Antibody variants against a Deinococcus cupin

The target is a cupin type-1 domain-containing protein from Deinococcus: MTLLPQTPRQTTETPNGNSVTALATPSLGATDISVIRQRQRPGGFNPPHFHDREELTVLLEGRVNVSVNGEQTTLEAGDTLLIPASVLHSIENTGDTDAQWLIVSAAGIRFFSEAGDEMHPGWAK

The starting antibody Fv, with each chain numbered sequentially, is: VH: QVQLVQSGAEVKKPGASVKVSCKASGYTFTYYSIHWVRQAPGQGLEWMGYIPFRNRYTKYNEKFKGKATMTSDTSASTAYMELSSLRSDDTAVYYCARLPDSEGELDYWGQGTTVTVSS VL: DIVMTQSPSTLSASVGDRVTITCKASQSINTNLAWYQQKPGKAPKLLISDADYLRSGVPSRFSGSGSGTEFTLTISSLQPDDFATYFCQQSQTDLFTFGQGTKLEIK

Every structure and binding outcome here comes from prediction, and none has been measured.

1. Which way does predicted affinity move with light-chain D52S? In the starting design, our first baseline, this CDR-L2 aspartate forms a salt bridge with target K125. Result: Nowhere; it stays about where it is. Serine gives up the bridge and only grazes K125. Light-chain D50 also pairs with that lysine in the baseline, which may make D52 dispensable. The baseline keeps D52.

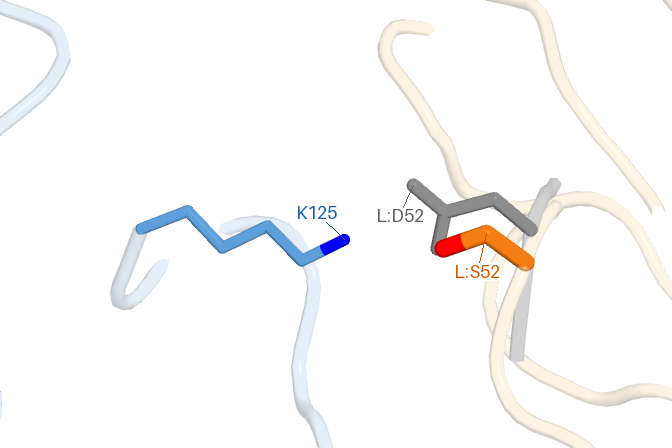
Light-chain D52S beside target K125, with the old side chain in gray, the new one in orange and the target in blue. Here and below, any dashes link polar atoms that lie close in one sampled model; only those that persist from model to model count as bonds in the text.

2. Should heavy-chain D101E go into an affinity-maturation round? The aspartate sits in CDR-H3 and just brushes target M119. Result: Optional; predicted binding seems unaffected. Glutamate carries the same charge on a longer arm and rests against target S113 and M119, but the extra contact apparently counts for little. The mutation is left behind.

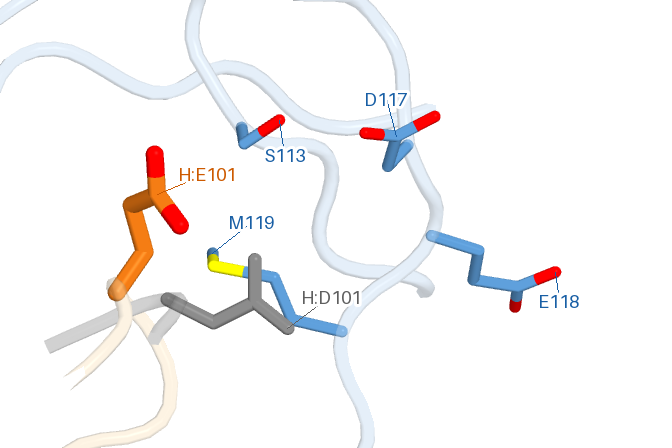
Heavy-chain D101E with target S113, D117, E118 and M119.

3. Is light-chain S91A predicted to be a stronger or weaker binder than the baseline? This CDR-L3 serine has only glancing contact with target T12 and E13. Result: Neither; the two are about on par. Alanine sits just as loosely by the same residues, suggesting that the serine hydroxyl does little for the interface. The baseline stands.

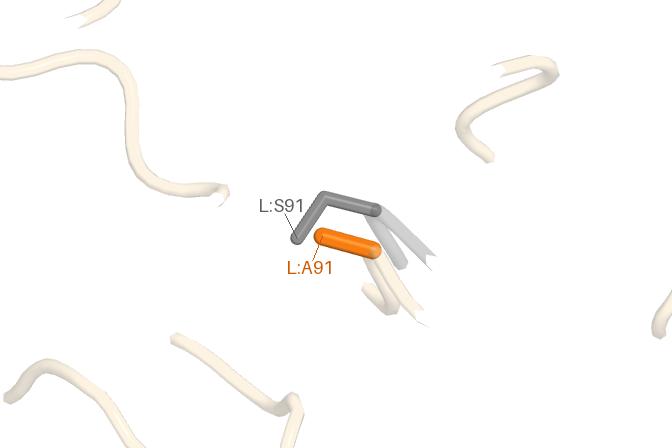
Light-chain S91A, with no target residue near enough to be drawn.

4. Suppose we are deciding whether to order heavy-chain S102G + light-chain F96E. Is it expected to bind better or worse? Heavy-chain S102 in CDR-H3 skims target N16 and M119, while light-chain F96 in CDR-L3 skims target P15. Result: Neither; predicted binding is about the same. The glycine lies loosely by target M119, P121 and W123, and the glutamate remains at the fringe of P15. Elsewhere, heavy-chain R56 settles against target P42. Neither replaced residue has much contact to lose, which may explain the tolerance. Neither mutation is kept.

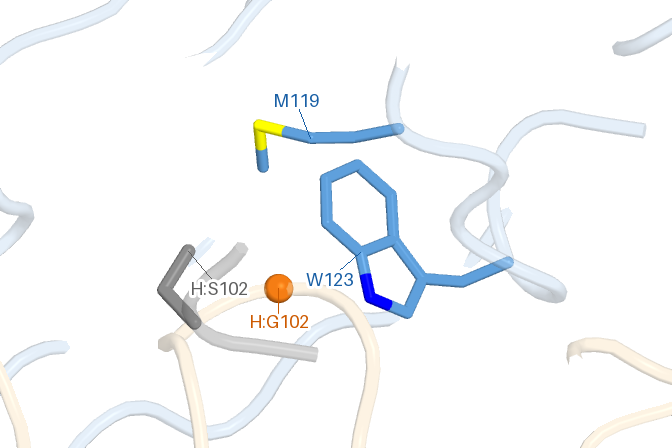
Heavy-chain S102G near target M119 and W123, with the old binder overlaid on the new pose.

5. Does light-chain Q92N damage the interface? This CDR-L3 glutamine hydrogen-bonds to the backbone of target T11, and its own backbone bonds to that of target E13. Result: No, binding is predicted to hold. The shorter asparagine loses the T11 bond but preserves the backbone pairing, which needs no particular side chain and may be the more useful link. Q92 stays.

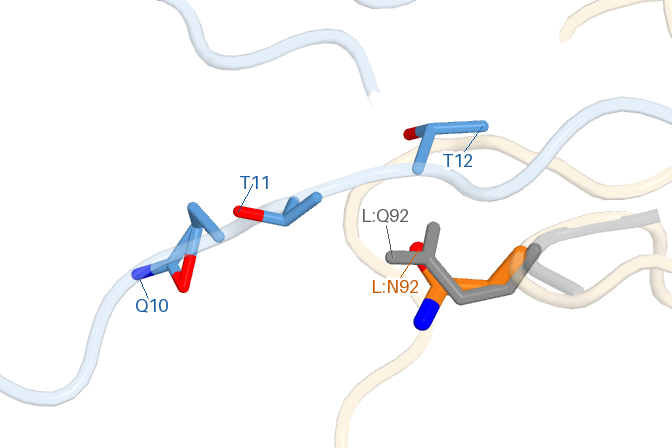
Light-chain Q92N alongside target Q10, T11 and T12.

6. In which direction does heavy-chain S33D move the computed affinity? The serine, in CDR-H1, makes faint contact with target P15. Result: Downward. Aspartate only brushes target P15 and N16, and a new hydrogen bond from heavy-chain Y50 to the P15 backbone does not make up the difference. A plausible reason is that the carboxylate sheds some of its water without finding a positive partner. The baseline keeps its serine.

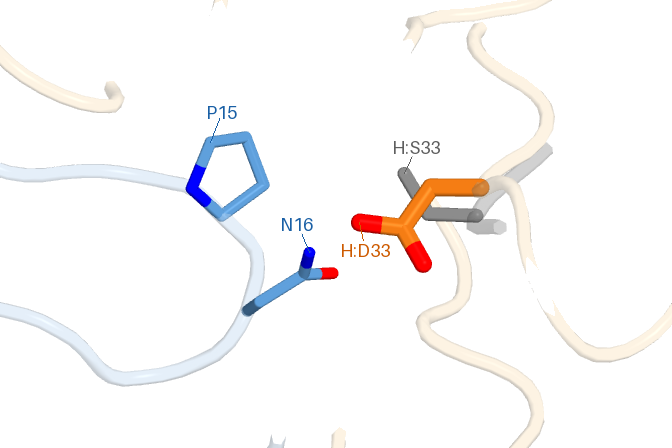
Heavy-chain S33D next to target P15 and N16.

7. Does light-chain N30Q belong in a maturation round? The CDR-L1 asparagine scarcely reaches target Q10. Result: Yes; it is predicted to boost binding. Glutamine lies against Q10 and hydrogen-bonds to target T12. Both side chains end in an amide, so the benefit probably comes from the extra methylene bringing that group within reach. N30Q joins the baseline.

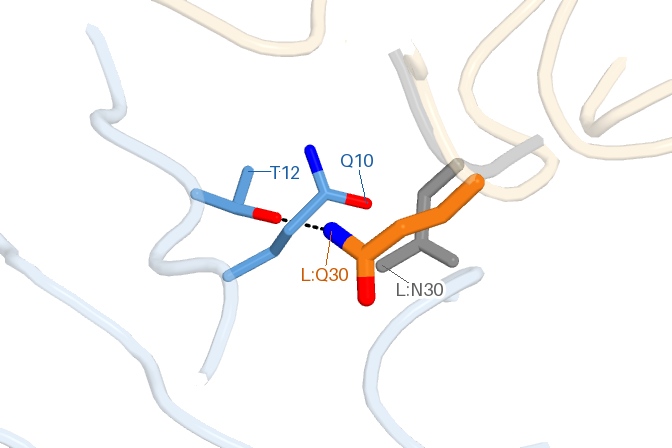
Light-chain N30Q with target Q10 and T12.

8. Is heavy-chain P52V + E105S modelled as stronger or weaker than the updated baseline? P52 in CDR-H2 grazes target P15, and E105 in CDR-H3 has no consistent contact with the target. Result: Neither; it comes out roughly level. Valine leans on target F45, the serine stays clear of the target, and heavy-chain H35 loses its contact with P15. That gain and loss may offset each other, though this pairing cannot separate the mutations. The baseline is unchanged.

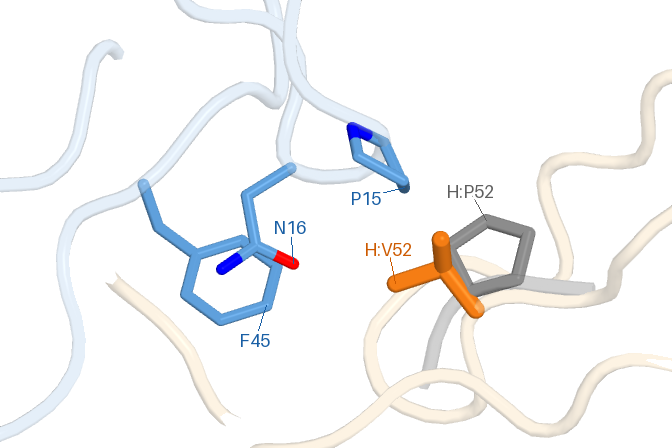
Heavy-chain P52V among target P15, N16 and F45.

9. If we ordered heavy-chain R56G + light-chain Q92N, should we expect better or worse binding? Heavy-chain R56 in CDR-H2 sits at the edge of target P42, G43 and G95, while light-chain Q92 bonds to the backbone at target T11 and E13. Result: Neither; the prediction is much the same. Glycine makes no lasting contact, and asparagine again keeps only the E13 pairing. Light-chain Q30 picks up a bond to the T11 backbone, though Q92N is also tolerated without it in variant 5. Both original side chains look replaceable, but neither mutation is adopted.

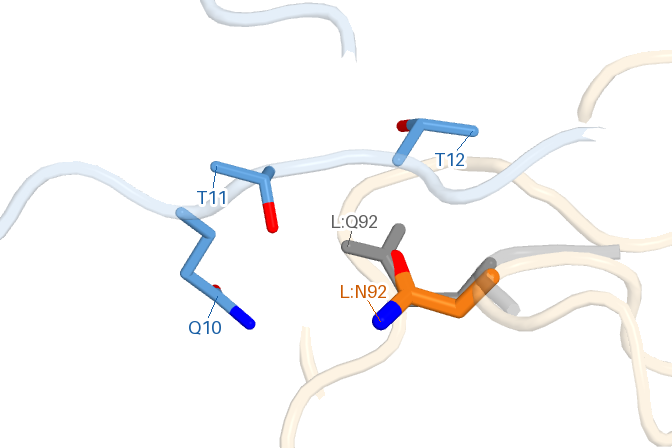
Light-chain Q92N in this variant, with target Q10, T11 and T12.

10. Would heavy-chain R54Y + R56V harm the interface? Both arginines are in CDR-H2, where R54 forms a salt bridge with target E92 and R56 lightly touches target P42, G43 and G95. Result: No, modelled binding likely holds. The tyrosine finds no stable contact, the valine just grazes G43, and heavy-chain Y32 comes away from target P47. The lost bridge appears to be worth little, as is common when water competes for the charges. The baseline retains both arginines.

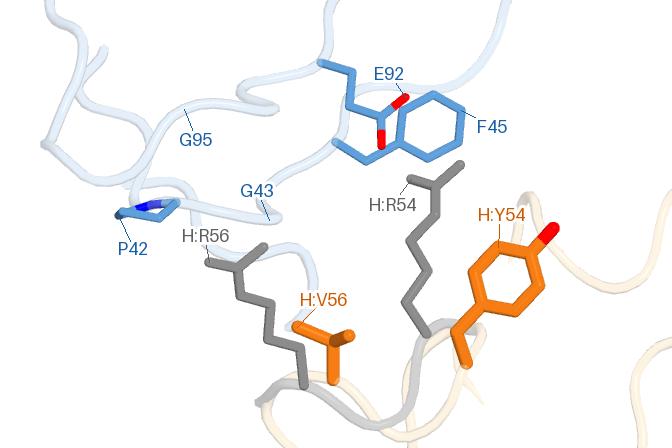
Heavy-chain R54Y + R56V with target P42, G43, F45, E92 and G95.

11. Where does predicted affinity go with heavy-chain P52V + F53P? Of these CDR-H2 neighbours, P52 brushes target P15 and F53 has no regular contact with the target. Result: Upward. Valine again meets target F45, while the new proline stays off the target. Over in CDR-H3, heavy-chain D101 now rests against target T14 and hydrogen-bonds to it and to the backbone of target N16. Heavy-chain Y31 and Y32 lose contact with target F45 and P47, respectively. Moving the proline along by one position may reshape the loop and reseat the antibody, but this comparison credits only the pair. Both mutations enter the baseline.

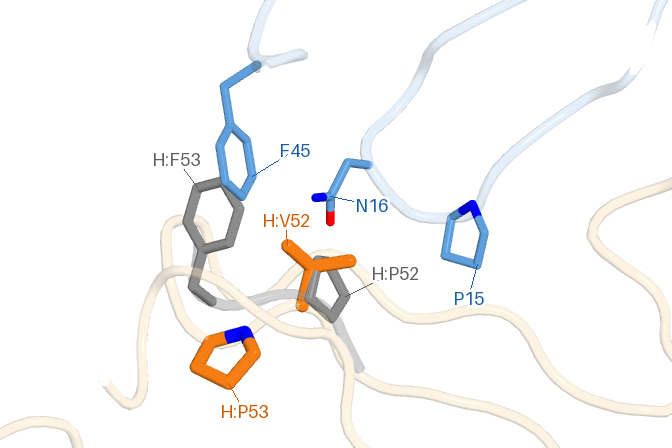
Heavy-chain P52V + F53P near target P15, N16 and F45.

12. Should heavy-chain Y31H + Y50F be taken into maturation? Y31 in CDR-H1 lies against target P47, P48 and E114, and Y50 in CDR-H2 against target P15. Result: Optional; computed binding seems unchanged. Both new rings preserve those contacts, and histidine adds a hydrogen bond to E114. Heavy-chain Y32 and D101 gain contact with target P47, while D101 loses its hold on target T14 and its bond to the target N16 backbone. Rings may matter more than tyrosine hydroxyls at the mutated positions. The baseline stays as it is.

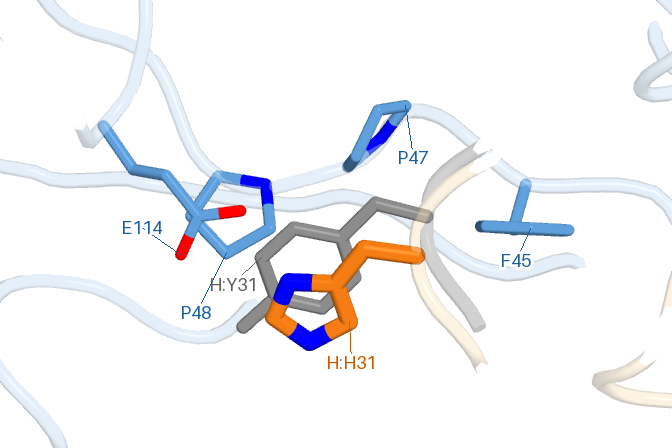
Heavy-chain Y31H with target F45, P47, P48 and E114.

13. Does heavy-chain E105S alone make a stronger or weaker predicted binder? In the baseline, this CDR-H3 glutamate still has no persistent contact with the target. Result: Stronger. Serine has none either, so the contacts do not explain the gain. Any effect on loop shape or charge seems to depend on context, since variant 8 carries the same mutation without benefit. The two designs differ only by heavy-chain F53P, which suggests that the proline matters in this combination. E105S is carried forward.

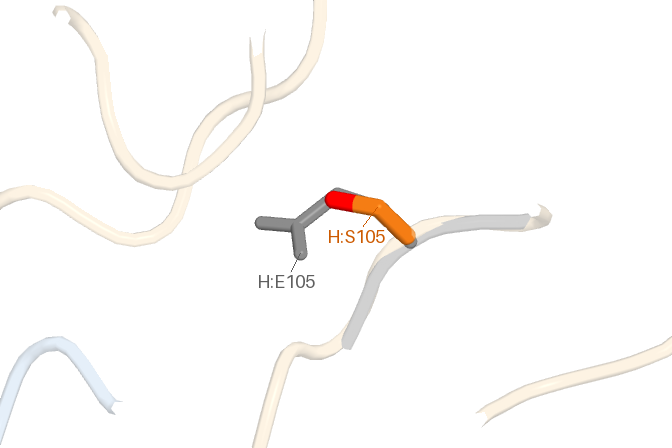
Heavy-chain E105S, with no target residue close enough to appear.

14. Before ordering heavy-chain Y57L + D101G, should we expect it to bind better or worse than the baseline? Y57 in CDR-H2 rests on target R41. D101 sits against target T14 and N16, hydrogen-bonding to T14, N18 and the N16 backbone. Result: Worse; predicted binding drops. Leucine only skims target P15 and R41, and glycine only skims target N16 and P47. Heavy-chain Y32, S102 and E103 gain contacts with target P47, M119 and H120, respectively. Light-chain F96 leaves target P15, and light-chain D94 no longer sits near the like charge of target E13. Losing the aromatic contact, the polar network or both may be responsible, although variant 12 tolerates losing part of that network. Neither mutation is kept.

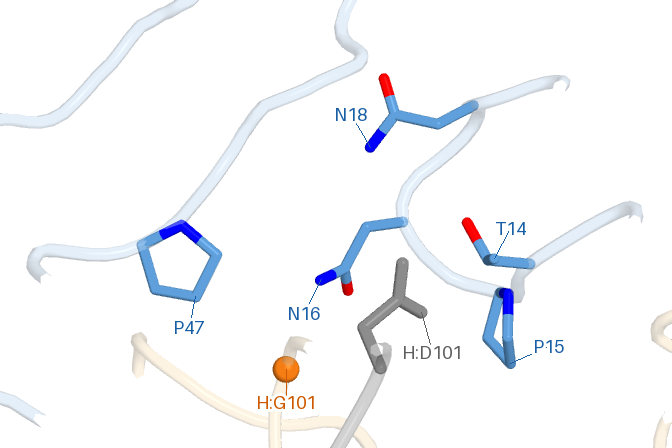
Heavy-chain D101G with target T14, P15, N16, N18 and P47.

The best design overall is variant 13, which carries light-chain N30Q and heavy-chain P52V + F53P + E105S. It is predicted to bind far better than the start, with a confidently modelled interface.

Its sequence is: VH: QVQLVQSGAEVKKPGASVKVSCKASGYTFTYYSIHWVRQAPGQGLEWMGYIVPRNRYTKYNEKFKGKATMTSDTSASTAYMELSSLRSDDTAVYYCARLPDSEGSLDYWGQGTTVTVSS VL: DIVMTQSPSTLSASVGDRVTITCKASQSIQTNLAWYQQKPGKAPKLLISDADYLRSGVPSRFSGSGSGTEFTLTISSLQPDDFATYFCQQSQTDLFTFGQGTKLEIK

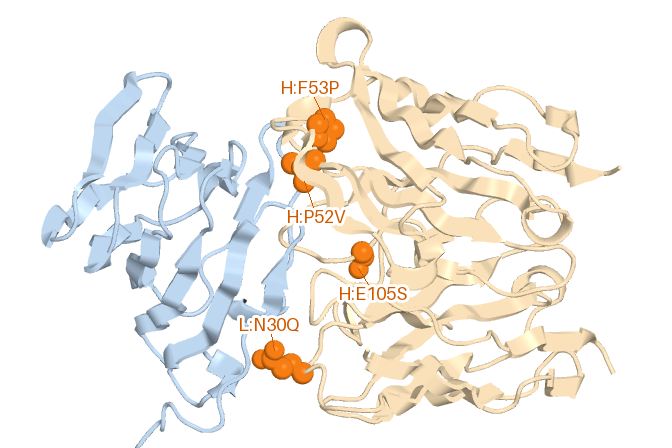
The whole final complex, with the target in pale blue, the binder in pale orange and the side chains that differ from the start as orange spheres.

What does this target want from a binder? Along target Q10 to E13, the predictions favor polar partners with enough reach. Light-chain S28, Q30 and N32 supply hydrogen bonds, with glutamine preferred over asparagine at position 30, while light-chain Q92 and D94 pair backbone to backbone with E13.

Around target P15, the modelled interface uses rings and nonpolar side chains: heavy-chain H35, Y50 and L99, and light-chain F96. Heavy-chain Y31 covers target P47 and P48, and other rings appear acceptable at heavy-chain positions 31 and 50. The favored heavy-chain combination places V52 against target F45, with P53 and S105 making no direct contact. Toward the target's C terminus, heavy-chain E103 and light-chain Y53 hydrogen-bond to target H120, and acidic light-chain D50 meets target K125.

The salt bridges from light-chain D52 and heavy-chain R54 each look optional. The predictions argue against putting aspartate at heavy-chain position 33, and against giving up the aromatic heavy-chain Y57 and the hydrogen-bonding heavy-chain D101 together.